User: How can a small helical binder grip a site made largely of loops, where greasy side chains lie among charged and polar ones? The target is a JmjC domain-containing protein from Alphaproteobacteria.

Target sequence: MSGTRKTDVLSKFSTPIWIGEVDNAESINKNILEYINVIKKENPQGLSKSNQLGWHSPDLDLKNEVIKNFFYNISPMIKEVSDDMRWDLSGFEIKVSSCWSIINKKFASNAGHIHANSLISSAYYVQIGKDCGNIVFDDPRPGAVVKKHKYTKVGDWNQGNVSIEPKEGLLVMFPSYLTHYVQPNMSDKERIILSFNLDIIKKNDQ

Starting 80-residue minibinder: MSEEEFNKNGFGEYYQAFQENLKQVETAFEEAKRGGPESEFEKLKRWGKVFFDYMSKKEDFSKSQKEAVKKLYEKIKKIR

In silico complex, binder last:
């Protein structure tokens, strides 16, 4: 059941999503969890956005030793993103423009959104339970879902979204223009993430 | 179904959360009909599928519990 193809396929306009497990995550996560719990005790309401079932931290202090250690440990992964994007950093530097935490108790979710003023956004899984909900990315191309026909099977060009199952210590980085959602947490265990945005700034201009 | 069966294996808690999702879908649909955001309606329907998929696959839920889940999801699917 074979035949010679009559056409070539040019696959273009791909969107990168970087996925990796952070080394020493168990120790790193213990410290992050302790720090986030202190922040939550100091600000139990958090930044309320209408999501009644989730807690959003204020901007985290990038000078805090726990946060500094986290970024130290993931810096090689950030370098891989820069290398893959072929960014010319002569006279420029990568800056963490924001960093926050989300605690999602049972049934909590996050609405679809983008991060308008940055290049790269992220989710790092500090704590999860079984079936705690995936991060889901929508196809960013306008009109990609205007008309559909049923498919014989899943393929590279017939899916309108991609879903990533969380693991403790997993870091997901993605272009900030990607619309993403976080599914409801079905676990009795709180889902705790640390998120950050990256930008590129001129070394002599802040 | 009996009150005892409704509460067995944590079913009641999940079912009540799923019922809240249905209520939210209904509200978002009415808002979309009045010119409100359709994206909120579509998001909430997606959450309904997450509840349905999870609960319908739960091995310790009874057949009658799963039938109740199916009926609830069918109500959500009819909202369009």
């Amino acid at each position: 059941m074979s035949g010679t193809r009559k056409t070539d396929v040019l696959s273009k306009f791909s969107t990168p999503i970087w996925i990796g497990e952070v080394d020493n995550a168990e120790s790193i996560n213990k410290n992050i969890l302790e720090y986030i719990n202190v922040i939550k005790k100091e600000n139990p309401q958090g930044l309320s956005k209408s999501n009644q079932l989730g807690w959003h931290s204020p901007d985290l202090d990038l000078k805090n030793e726990v946060i500094k250690n986290f970024f130290y440990n993931i810096s090689p992964m950030i370098k891989e993103v820069s290398d893959d994007m072929r960014w010319d950093l002569s006279g420029f530097e990568i800056k963490v423009s924001s960093c926050w935490s989300i605690i999602n108790k049972k049934f909590a979710s996050n609405a679809g959104h983008i991060h308008a003023n940055s290049l790269i956004s992220s989710a790092y899984y500090v704590q999860i339970g079984k079936d705690c909900g995936n991060i889901v990315f929508d196809d960013p191309r306008p009109g990609a879902v205007v008309k559909k026909h049923k498919y014989t099977k899943v393929g590279d060009w017939n899916q309108g979204n991609v879903s990533i199952e969380p693991k403790e210590g997993l870091l997901v980085m993605f272009p900030s223009y990607l619309t993403h959602y976080v599914q409801p947490n079905m676990s009795d265990k709180e889902r705790i993430i640390l998120s950050f945005n990256l930008d590129i700034i001129k070394k002599n201009d802040q | 179904m009996s009150e005892e069966e409704f509460n067995k294996n944590g079913f009641g808690e999940y079912y009540q959360a799923f019922q809240e999702n249905l209520k939210q879908v209904e509200t978002a649909f009415e808002e979309a009909k009045r010119g409100g955001p359709e994206s909120e309606f579509e998001k909430l329907k997606r959450w309904g599928k997450v509840f349905f998929d999870y609960m319908s696959k739960k091995e310790d839920f009874s057949k009658s519990q799963k039938e109740a889940v199916k009926k609830l999801y069918e109500k959500i699917k009819k909202i369009r």

Model: It has to cover nonpolar surface while leaving polar groups with partners or water. Here the binder's second helix lies against target Lys106 and Phe107, and its third runs along the stretch from target Tyr181 to Met186. Every structure and outcome here is computed, with no measurement behind it. Each variant is compared with the template, meaning the best design so far.

User: Binder Ala17, in the second helix, rests against target Phe107. What does A17G do?

Model: Predicted binding is much weaker, and no reliable pose emerges. Glycine removes the methyl group that meets the ring, and probably loosens the helix too.

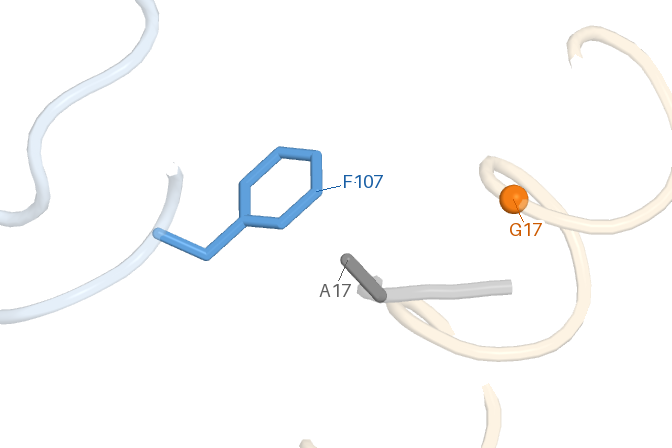
A17G overlaid on the template's pose beside target Phe107, with the old side chain gray, the new residue orange and the target blue. Only one of the repeated predictions is pictured each time, with dashes for its possible hydrogen bonds; some don't hold up in repeat predictions, and the text doesn't count them.

User: In the third helix, binder Arg46 forms a salt bridge with target Asp138 and leans on Tyr181. How about R46I?

Model: The mutation is computed to be unfavorable, and the binder's placement becomes uncertain. Isoleucine cannot pair with a carboxylate, which likely explains the loss.

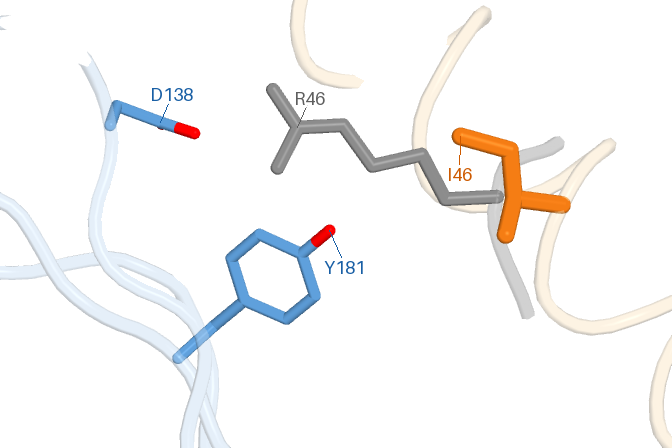
R46I with target Asp138 and Tyr181.

User: Binder Tyr14 touches target Lys106, Phe107 and Met186, hydrogen bonding to the lysine and the methionine's backbone. What happens with Y14M?

Model: The modelled interaction gets weaker. The binder sits differently, with Met14 only grazing target Leu53. The missing ring and hydroxyl may have held the original arrangement together.

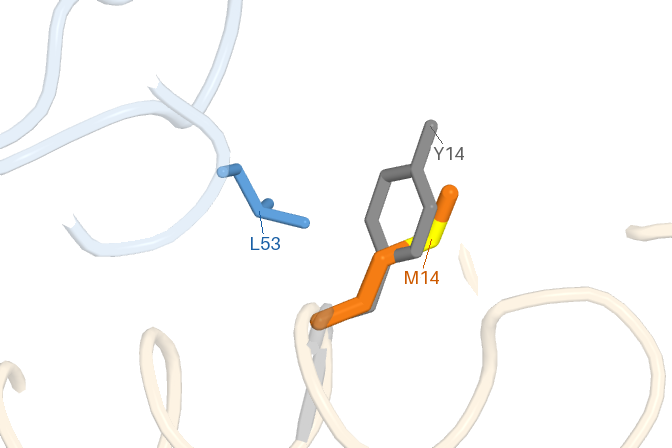
Y14M near target Leu53, with the template overlaid on the new pose.

User: Binder Trp47 spreads over target Ser109 and the run from Tyr181 to Pro184. And W47L?

Model: It is predicted to destabilize the complex greatly, leaving no dependable pose. Leucine's branched, wholly nonpolar side chain may be a poor match for this partly polar patch.

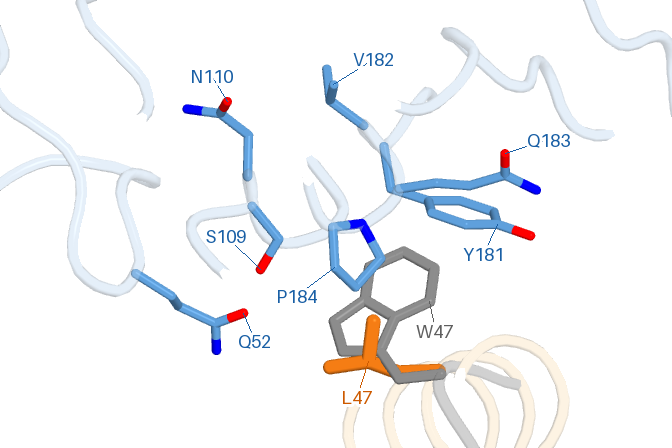
W47L among target Gln52, Ser109, Asn110 and Tyr181 through Pro184.

User: Binder Glu13 contacts target Phe107 and forms a salt bridge with Lys106, but lies near the like charge of Asp188. What about E13Y?

Model: Predicted binding is essentially unchanged, so the template stays. Tyr13 meets target Leu53 in a different pose, which makes the value of the original salt bridge hard to judge.

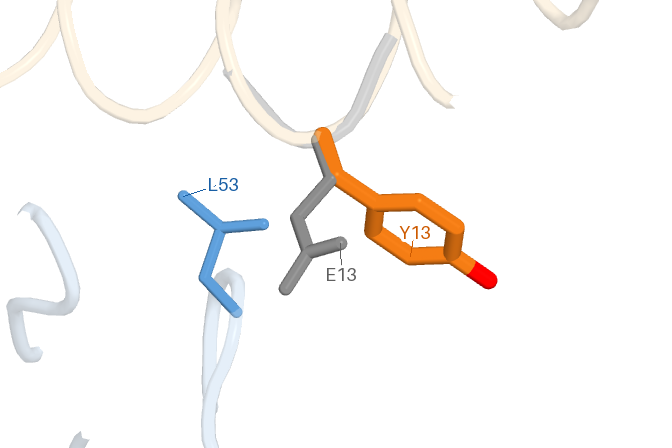
E13Y and target Leu53, with the template superimposed on the new pose.

User: Binder Phe51 nestles against target Phe107, Pro184 and Met186. How does F51I fare?

Model: The modelled interaction becomes far weaker, with no convincing placement. Isoleucine is still hydrophobic, but probably lacks the reach and flat face to span those residues.

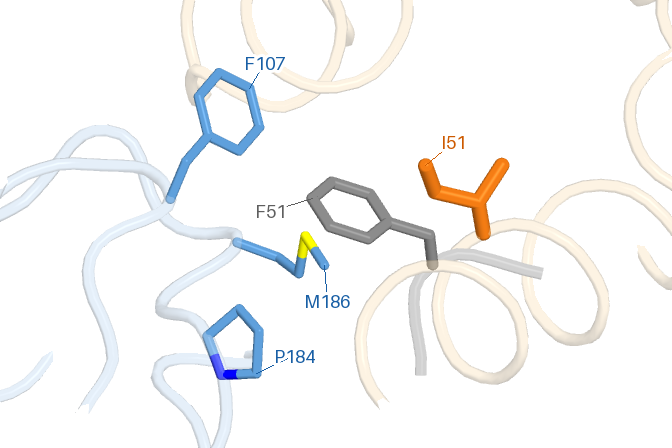
F51I overlaid on the template's pose, with target Phe107, Pro184 and Met186.

User: Binder Phe18 makes no consistent contact with the target. What does F18Q do?

Model: It is computed to be strongly unfavorable, and the pose is unresolved. Interface contacts do not explain this. The ring may support the binder's own helix packing.

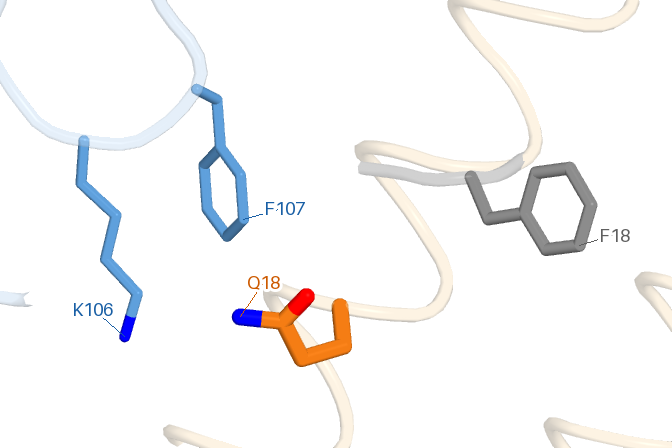
F18Q placed on the template's pose, with target Lys106 and Phe107.

User: Back at binder Ala17, against target Phe107, what about A17Q?

Model: Predicted binding is far weaker, without a trustworthy pose. A long polar side chain plausibly has trouble fitting where a methyl group meets an aromatic ring.

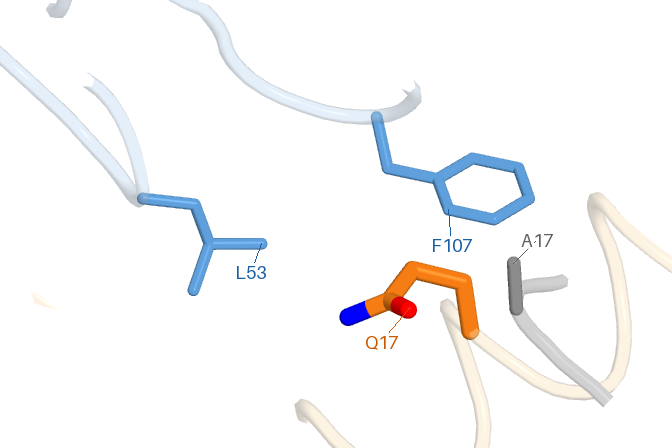
A17Q with target Leu53 and Phe107.

User: Binder Tyr54, in the third helix, lies against target Asp131 and Met186. What follows from Y54W?

Model: This is predicted to destabilize the complex severely, and no clear arrangement appears. The larger indole may not fit the space that tyrosine occupies.

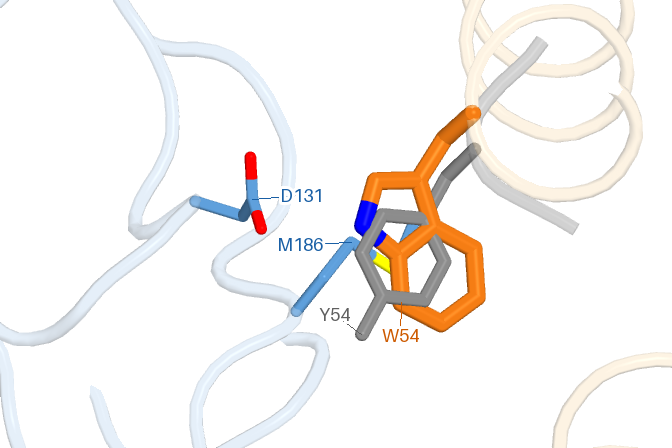
Y54W superimposed on the template's pose, beside target Asp131 and Met186.

User: And Y54T, replacing that same tyrosine beside target Asp131 and Met186?

Model: The modelled interaction again gets much weaker, with the placement in doubt. Threonine is probably too short, and it suits helices less well. Together, the two variants suggest a need for tyrosine's particular shape.

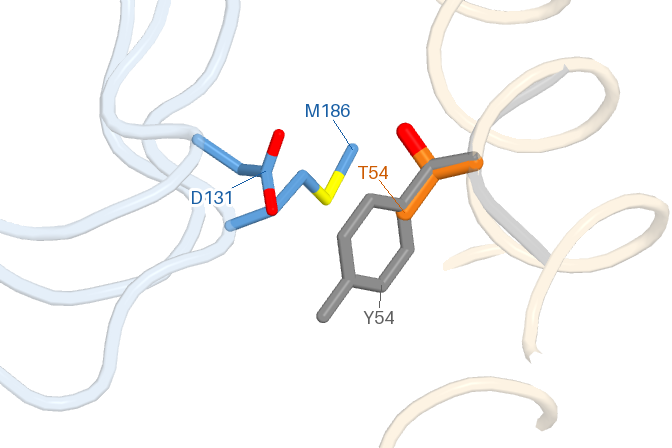
Y54T on the template's pose, with target Asp131 and Met186.

User: What if Y14L replaces the binder tyrosine that contacts target Lys106, Phe107 and Met186?

Model: Much weaker binding is predicted, and the binder finds no definite position. Like methionine, leucine cannot reproduce tyrosine's hydrogen bonds, so hydrophobic bulk alone seems insufficient.

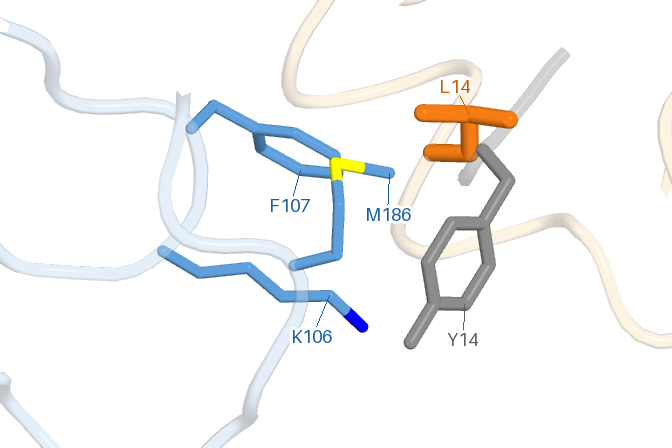
Y14L with target Lys106, Phe107 and Met186.

User: Binder Lys43, in the third helix, rests on target Tyr181. What does K43R do?

Model: Predicted binding is stronger, and this variant becomes the template. Arg43 keeps the contact with target Tyr181, reaches Ala111 and hydrogen bonds to Gln52. Its broad guanidinium group likely offers more packing surface and hydrogen bond donors for the same charge.

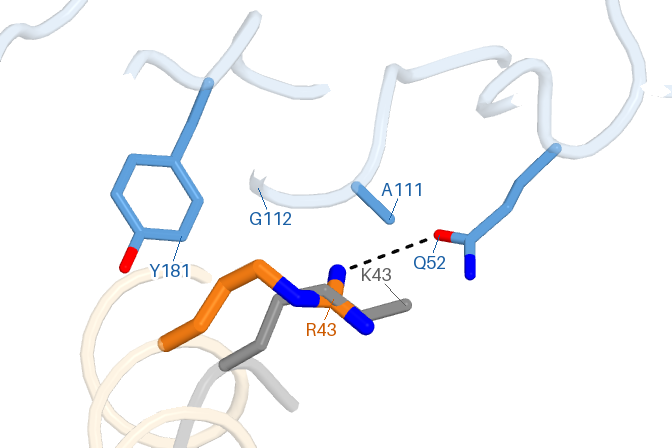
K43R with target Gln52, Ala111, Gly112 and Tyr181.

User: On this template, binder Ala17 still touches target Phe107. How about A17L?

Model: The mutation is predicted to destabilize the complex. Leu17 lies against target Gln52 and Leu53 in an altered pose. Given the glycine and glutamine results, the original fit seems to need a small, helix-friendly side chain.

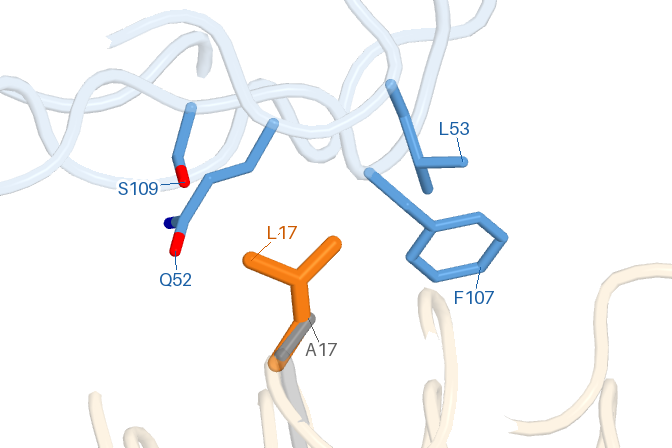
A17L with target Gln52, Leu53, Phe107 and Ser109, the template overlaid on the new pose.

User: Binder Arg46 still pairs with target Asp138. What happens with R46F?

Model: It is computed to be highly unfavorable, and no credible pose remains. As with isoleucine, losing the positive charge beside the aspartate is the likely cost.

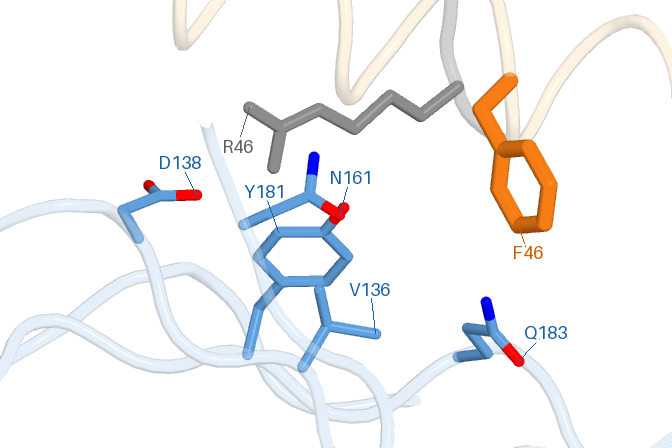
R46F among target Val136, Asp138, Asn161, Tyr181 and Gln183.

User: Binder Trp47 still covers target Ser109 and Tyr181 through Pro184. What about W47N?

Model: The modelled interaction gets stronger, so W47N joins K43R in the template. Asn47 touches only target Pro184, while binder Val50 gains a contact with target Met186. A compact polar residue may let the helix settle differently. Shrinking alone seems an incomplete explanation given the leucine result, although that variant has Lys43.

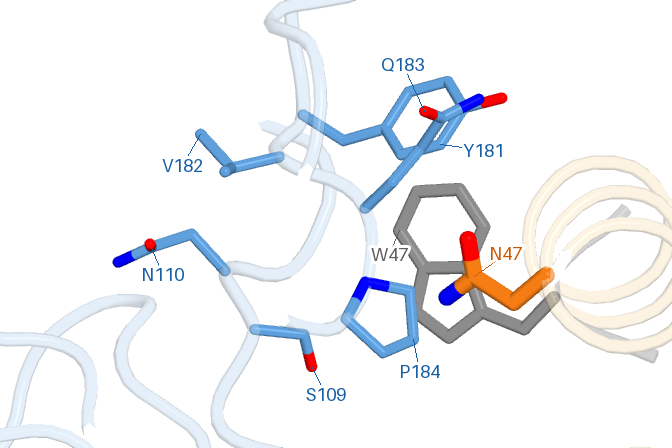
W47N with target Ser109, Asn110 and Tyr181 through Pro184.

User: With binder Asn47 now against target Pro184, what does N47R do?

Model: Predicted binding is weaker, so asparagine stays. Arg47 retains target Pro184 and hydrogen bonds to Gln52, but binder Val50 loses target Met186. The added bond apparently does not repay the lost packing.

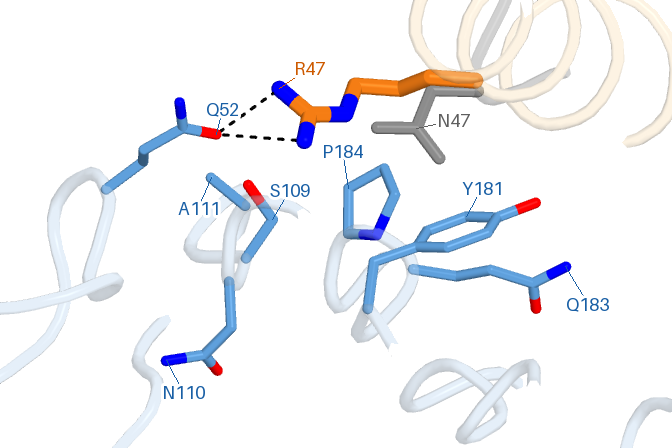
N47R with target residues including Gln52, Ser109, Tyr181 and Pro184.

User: In the current template, binder Arg43 touches target Gly112 and Tyr181 and forms a salt bridge with Asp138. How does R43K fare?

Model: It is predicted to destabilize the complex substantially, so arginine stays. Lys43 has the same partners, salt bridge included, and the contacts therefore do not explain the difference.

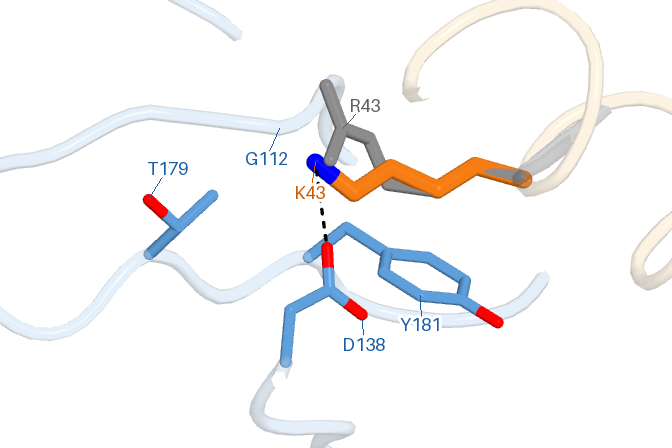
R43K with target Gly112, Asp138, Thr179 and Tyr181.

User: Which design comes out best overall?

Model: The K43R/W47N variant, whose predicted binding is far stronger than the starting design's and whose interface is modelled with confidence.

Its sequence: MSEEEFNKNGFGEYYQAFQENLKQVETAFEEAKRGGPESEFERLKRNGKVFFDYMSKKEDFSKSQKEAVKKLYEKIKKIR

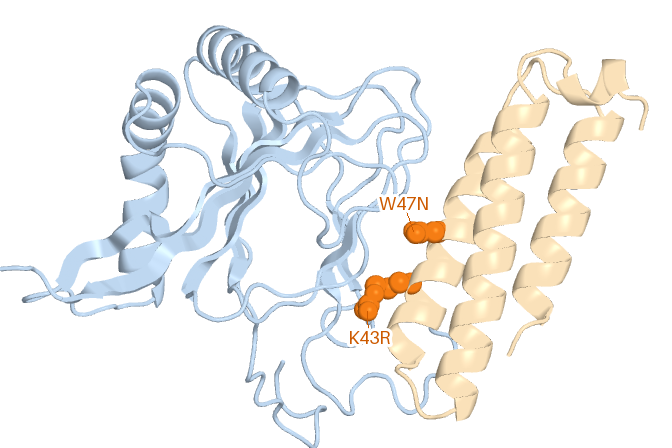
The whole final complex, with the target pale blue, the binder pale orange and the K43R/W47N side chains as orange spheres.

User: What does this target want from a binder?

Model: The predictions favor aromatic packing around target Phe107, Pro184 and Met186. The binder supplies it through Tyr14, Phe51 and Tyr54, with Tyr14 also hydrogen bonding to target Lys106 and the Met186 backbone. Alanine suits binder position 17, and Phe18 is worth keeping despite having no steady target partner.

They also favor arginines at binder positions 43 and 46, both pairing with target Asp138 and lying against Tyr181. Alongside Arg43, compact, polar asparagine is preferred at position 47. Binder Val50 meets target Gln183 and Met186, and binder Glu40 hydrogen bonds to the backbone of target Gly112, though neither is varied here.

The predictions argue against aliphatic replacements for binder Tyr14 or Phe51, resizing Ala17 or Tyr54, hydrophobic residues at 46, lysine at 43, and leucine or arginine at 47.